The target was a ubiquitin-like domain-containing protein from Coccomyxa.

Target sequence: MQASEDAGNKWVYVKVKRKKSTFFLHIDLTETILEVKAKLQDLIQKDPKEMKLFREGAELQDSLTLADSKVENGDTLALTFALLDEPNSFEEIDITPHDGVGEE

Starting minibinder: QNYLTVELALELLGGRVVARQRARIRKSLSESQKEIEMLKMLLRLALKNPKIKDNIVAVAKPPNGLVVVVAEPNGRESLIKFLKKVIKAEEAKQ

Folding the sequences together gives this model.
């Protein structure tokens, strides 16, 4: 509802992460999850049906908008792919921003 | 130090053409710092190349793991504005 949820008002970005890959997407929060998957299809060459997106561990539904899904500017979404030998099964979420963290 | 080129990332995008750049990212940086450095590299490429006309940039950087994607209908100027805003926002987080 708040200021960032006005339809078509302004763009935001989201980070979509899978393993070590991060996609910074220029988007409008009125776009649907399916539309986000279509953008990823152009980048990854995978059918949206082979993708799941998650916010805070909860799967996002294709027909809902990013705003309906409570996504905000700069949020991180997790991406998983369908398994090759089990097409009705998907990967586990793996977006470990792991690393020796630059702590000296 | 191993790295993948921007050319490989562009091949993964299915033929969209943007900028070409070899990336050298220090392994000691945190993942978020590596992402910011990659975004800055893409910004420098966009600033230096007035012939960039289309709108999607992806960079895959094993072992860095960064893939950067910009979906903009207006090409270079929109890409520059996007990268500047995203870099500023990401730097503010850390």
């Amino acid at each position: 509802m708040q200021a960032s949820e006005d339809a078509g008002n302004k763009w935001v970005y989201v980070k979509v992460k899978r393993k070590k890959s991060t996609f910074f997407l220029h988007i409008d929060l009125t776009e649907t999850i399916l539309e986000v998957k279509a953008k990823l299809q152009d980048l990854i060459q995978k059918d949206p049906k082979e993708m799941k997106l998650f916010r805070e561990g909860a799967e996002l539904q294709d027909s809902l908008t990013l705003a309906d899904s409570k996504v905000e500017n700069g949020d991180t979404l997790a991406l998983t792919f369908a398994l090759l030998d089990e097409p009705n099964s998907f990967e586990e979420i793996d977006i470990t921003p792991h690393d020796g963290v630059g702590e000296e | 130090q191993n790295y993948l080129t921007v050319e490989l990332a562009l091949e993964l995008l299915g033929g969209r053409v943007v900028a070409r750049q070899r990336a050298r990212i220090r392994k000691s940086l945190s993942e978020s710092q590596k992402e910011i450095e990659m975004l800055k590299m893409l910004l420098r490429l966009a600033l230096k190349n007035p012939k960039i006309k289309d709108n999607i940039v992806a960079v895959a950087k094993p072992p860095n793991g960064l893939v950067v994607v910009v979906a903009e209908p207006n090409g270079r100027e929109s890409l520059i504005k996007f990268l500047k805003k995203v870099i500023k926002a990401e730097e503010a987080k850390q």

All structures and outcomes described here came from computation, not from measurements of binding.

## Variant 1: L66D

L66D was predicted to bind far better than the starting design. In a binder loop, leucine had only grazed target K20 and T22, whereas aspartate packed against K20. A negative charge plausibly suited this lysine-rich stretch, although no salt bridge appeared. Binder V57 also gained contact with target L43, while binder E35 lost its packing on T22 and F24. This variant became the parent.

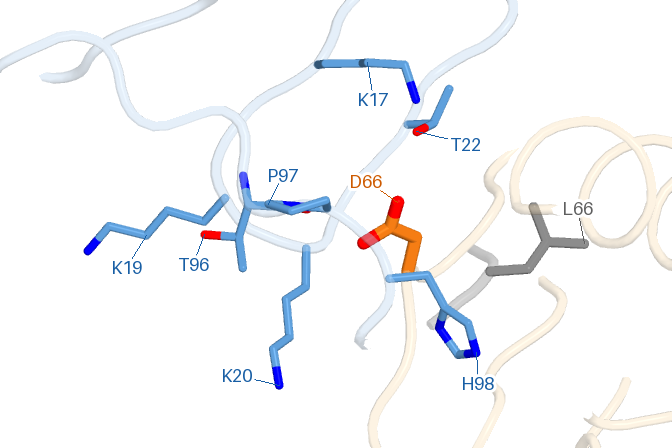
L66D near target K17, K19, K20 and T22, with the old binder overlaid on the new pose (old side chain gray, new orange, target residues blue). Dashes in these pictures mark polar contacts in a single prediction; the text goes by what most predictions agree on, which may be fewer bonds.

## Variant 2: E90R

With E90R, the modelled interface deteriorated sharply. The glutamate, in binder helix 2, had hydrogen-bonded to target Y13, formed a salt bridge with K15, and packed against both and F24. Arginine gave no reliable pose, probably because it replaced attraction to K15 with repulsion. E90 was retained.

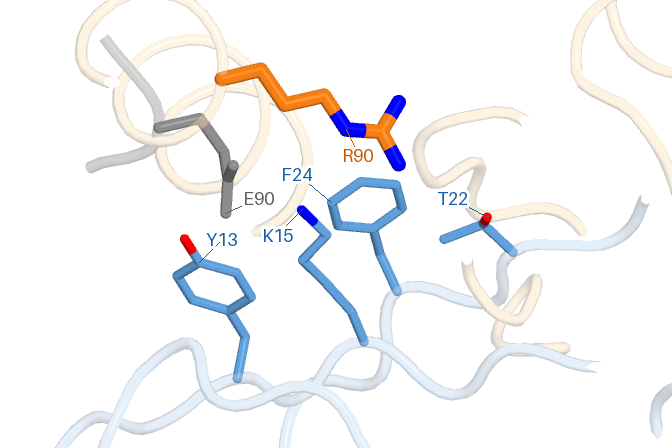
E90R overlaid on the parent's pose beside target Y13, K15 and F24.

## Variant 3: G14S

G14S was predicted to be neutral. Neither glycine nor serine in this binder loop touched the target consistently, so the added hydroxyl had no evident partner there. The parent was kept.

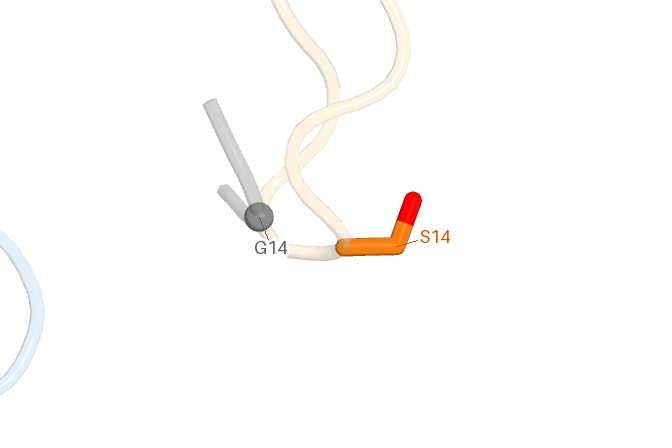
G14S, with no target residue close enough to draw.

## Variant 4: A89V

A89V came out level in the prediction. Both side chains packed on target Y13 from binder helix 2, suggesting that alanine already supplied the useful contact. Valine was not adopted.

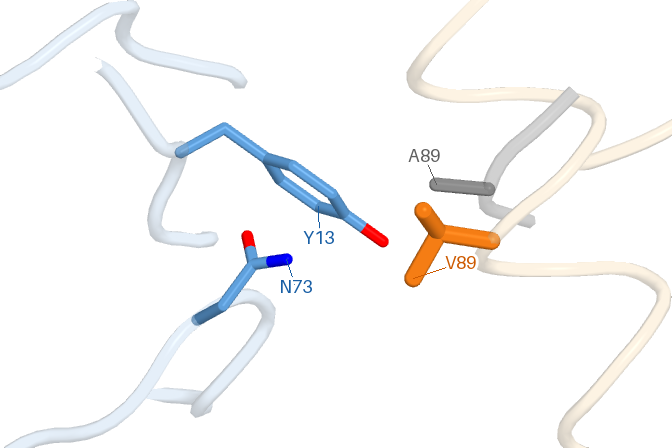
A89V beside target Y13 and N73.

## Variant 5: P63A

The modelled interface was essentially unchanged by P63A. Removing proline can loosen a loop, but neither residue made steady contact with the target. P63 stayed.

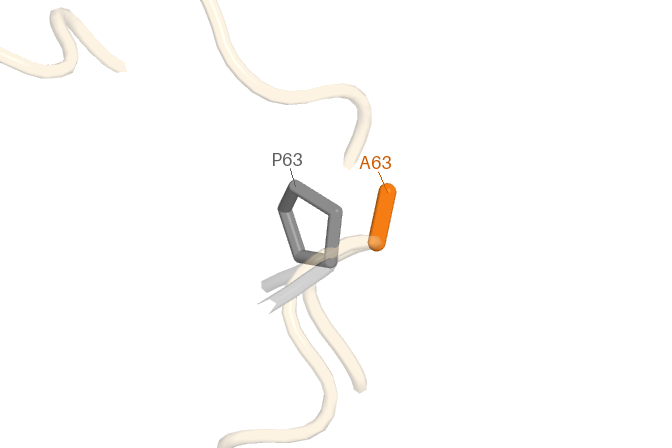
P63A, with no target residue within drawing range.

## Variant 6: F82W

F82W was computed to be neutral. From binder helix 2, both aromatic side chains packed on target Y13, F24, L25 and H26, and binder E35 regained contact with F24. The broad patch accommodated the larger ring without apparent benefit, and phenylalanine was kept.

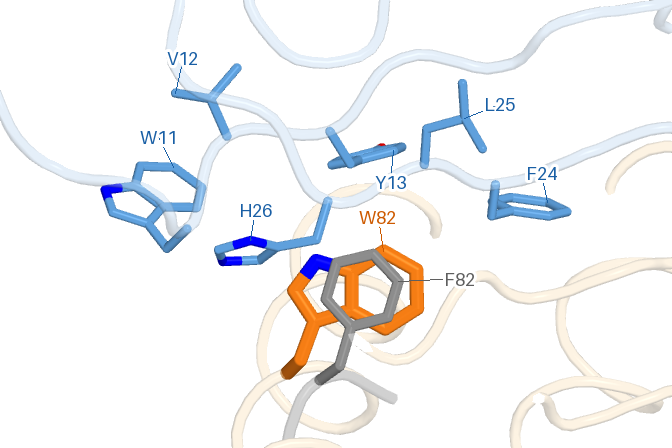
F82W among target W11, Y13, F24, L25 and H26.

## Variant 7: E31I and G65S

Together, E31I and G65S were predicted to bind about as well as the parent. In binder helix 1, isoleucine gave up glutamate's hydrogen bond to the target H98 backbone but packed on T96 and H98. In the loop, serine packed on target K20, which glycine had only brushed. The pose shifted without a net gain, and neither replacement was kept.

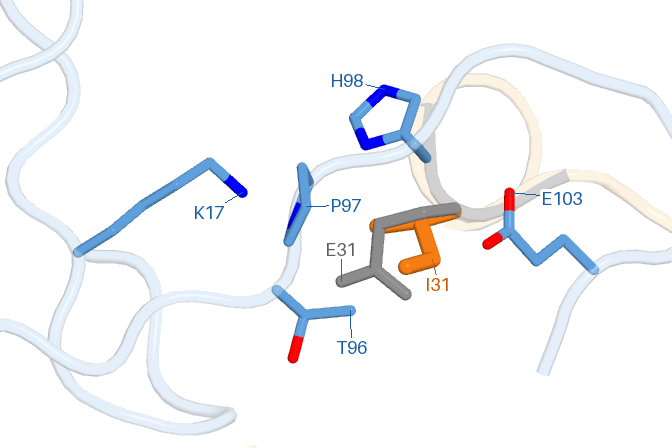
E31I near target T96, P97 and H98, with the old binder overlaid on the new pose.

## Variant 8: V68K and A71V

The pair V68K and A71V came out far behind in the prediction. In binder strand 4, V68 had packed on target F24, while A71 had formed a backbone hydrogen bond with F24 and packed on L43. Neither new residue held a steady contact, the pose moved, and binder F82 lost target L25. A charge facing an aromatic ring or extra bulk at the strand pairing could have been responsible. Both were discarded.

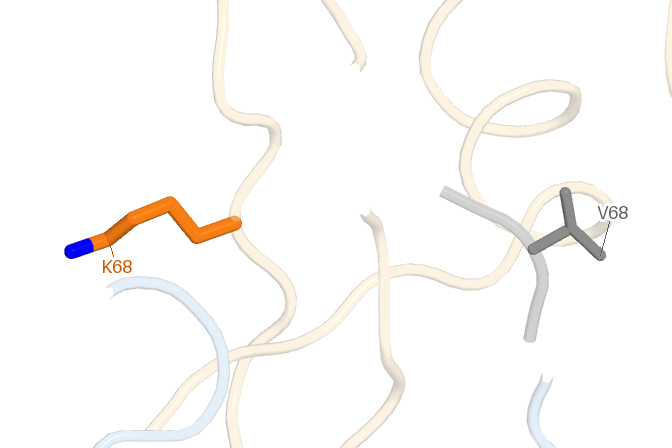
V68K with the old binder overlaid on the new pose and no target residue close enough to draw.

## Variant 9: V67Y and E90L

V67Y with E90L was predicted to be deleterious. In strand 4, tyrosine lost valine's backbone hydrogen bond with target T22. Leucine could reproduce neither the hydrogen bond to target Y13 nor the salt bridge with K15, and scarcely touched either. Binder E35 also lost its salt bridge with target K17, and binder A89 its packing on Y13. The result agreed with a need for glutamate at position 90, although V67Y may have contributed. The parent stood.

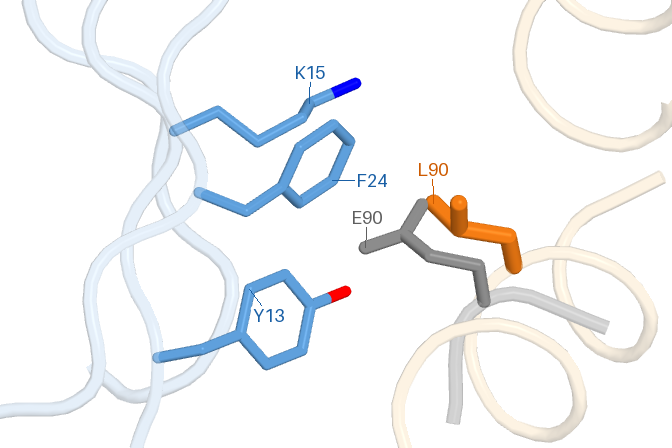
E90L beside target Y13, K15 and F24.

## Variant 10: E31Q

E31Q made no appreciable difference to predicted binding. Glutamine lost the hydrogen bond and packing with target H98 and merely skimmed K17 and D99, suggesting that the H98 contacts were dispensable. It was not carried forward.

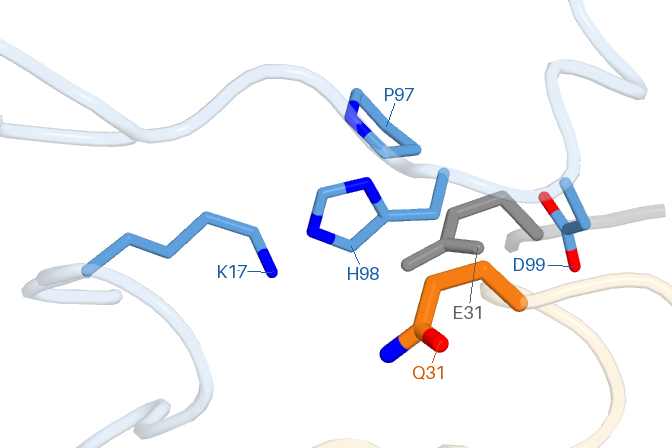
E31Q near target K17, H98 and D99.

## Variant 11: V69M

V69M was predicted to be neutral. In strand 4, valine had made backbone hydrogen bonds with target T22 and F24 and packed on F23, whereas methionine only lightly touched F24 and L43. The contacts did not explain why this loss was tolerated. Valine remained.

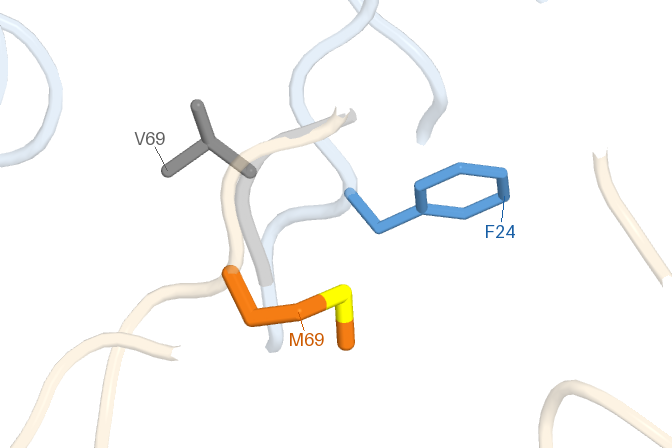
V69M near target F24, with the old binder overlaid on the new pose.

## Variant 12: V57L and E72Q

Combining V57L and E72Q left the modelled interface about as good as before. Leucine in strand 3 preserved the hydrophobic contact with target L43. Glutamine, in the loop after strand 4, still packed on target H26 but lost the hydrogen bond, which therefore seemed inessential. Neither was retained.

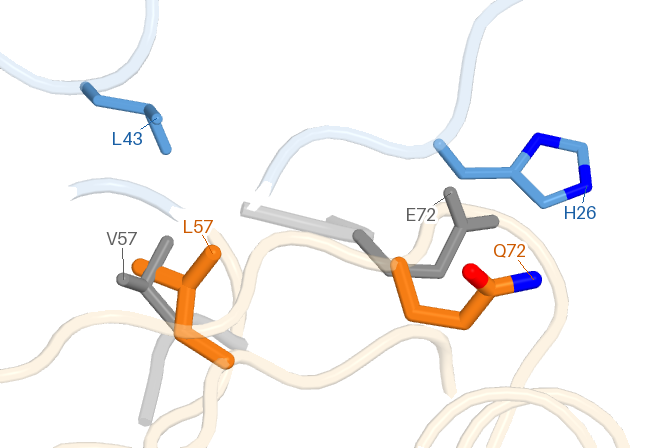
E72Q and V57L beside target H26 and L43.

## Variant 13: L4F and G65A

L4F with G65A was computed to be neither favorable nor unfavorable. Position 4, in binder strand 1, had no stable target contact with either side chain. Alanine at 65 packed on target K20, as serine had, again without evident reward. The parent was unchanged.

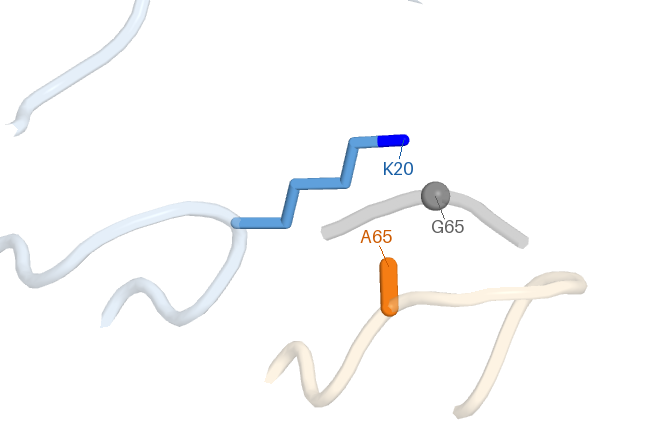
G65A beside target K20, with the old binder overlaid on the new pose.

## Variant 14: L39Y and E72I

L39Y with E72I was predicted to bind far worse. L39, in helix 1, had packed on target F24, and E72 had hydrogen-bonded to and packed on H26. The variant had no dependable pose. Tyrosine may have crowded F24, or isoleucine may have suited H26 less well than polar glutamate or glutamine. The two effects could not be separated, and both replacements were dropped.

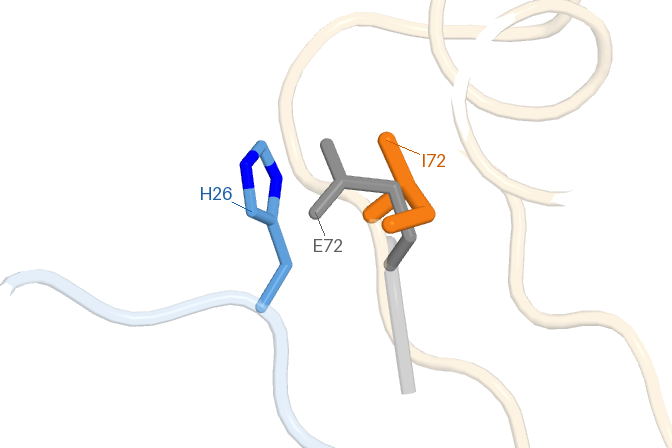
E72I beside target H26.

## Variant 15: A9E and V68L

With A9E and V68L, the modelled interface improved. Position 9, in strand 1, made no steady target contact before or after, while leucine at 68 maintained the packing on target F24. Binder E35 gained contact with F24 but lost its salt bridge with K17, and binder V57 lost target L43. A better fit of the longer leucine against F24 was plausible, but neither replacement was tested alone. This variant became the parent.

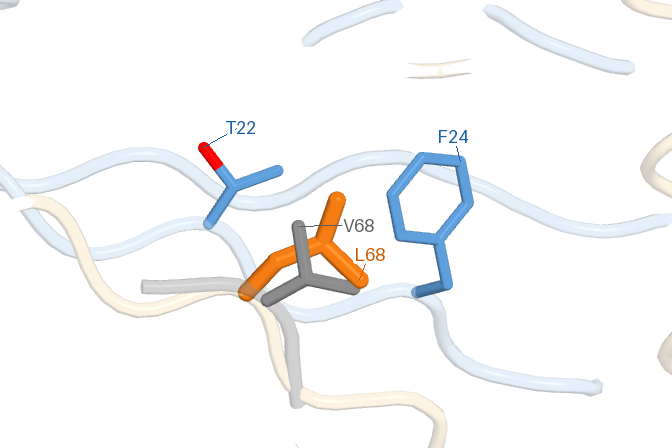
V68L beside target T22 and F24.

## Variant 16: E31Y and K81A

E31Y with K81A finished even with the new parent in the prediction. Where glutamate had only grazed target D99 and G100, tyrosine hydrogen-bonded to K17 and packed on H98. In helix 2, alanine lost lysine's packing on target W11. Binder E35 exchanged its F24 contact for the K17 salt bridge. Gains and losses may have cancelled, and neither replacement was kept.

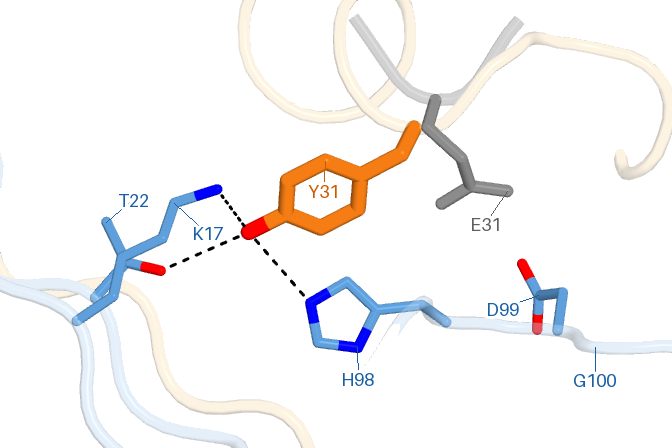
E31Y near target K17, H98, D99 and G100.

## What the predictions favored

The best design was variant 15, which carried A9E, L66D and V68L and was predicted to bind far better than the starting design.

Final sequence: QNYLTVELELELLGGRVVARQRARIRKSLSESQKEIEMLKMLLRLALKNPKIKDNIVAVAKPPNGDVLVVAEPNGRESLIKFLKKVIKAEEAKQ

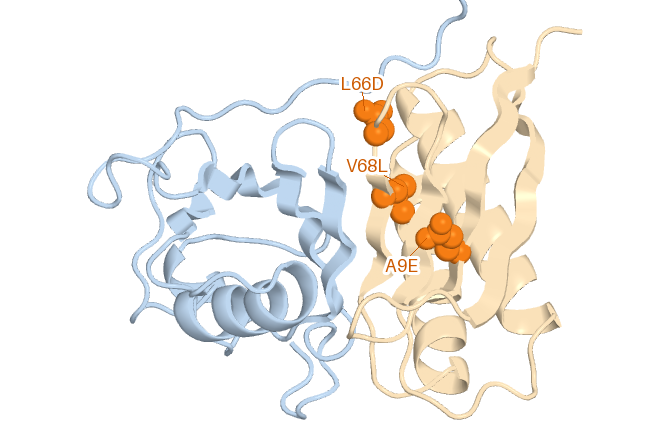
The final complex, with the target pale blue, the binder pale orange and side chains that differ from the start as orange spheres.

The predictions favored a binder that paired a strand with the target, using the backbones of V67, V69 and A71 to hydrogen-bond with target K20, T22 and F24. Hydrophobic binder residues L39, L68, V70, F82 and V86 surrounded target F24. Either phenylalanine or tryptophan served at position 82, and a small nonpolar residue sufficed at 89 against target Y13.

Around this core, the models favored acidic side chains near target lysines: D66 by K20, and E35 and E90 by K15, with E90 also hydrogen-bonding to Y13. Polar glutamate or glutamine suited position 72 beside target H26. Positions 31 and 65 tolerated changes without gain.

The clearest thing to avoid was a positive charge at position 90. On the weaker evidence of paired replacements, the predictions also disfavored leucine at 90, lysine at 68, isoleucine at 72, and added bulk at 39, 67 or 71.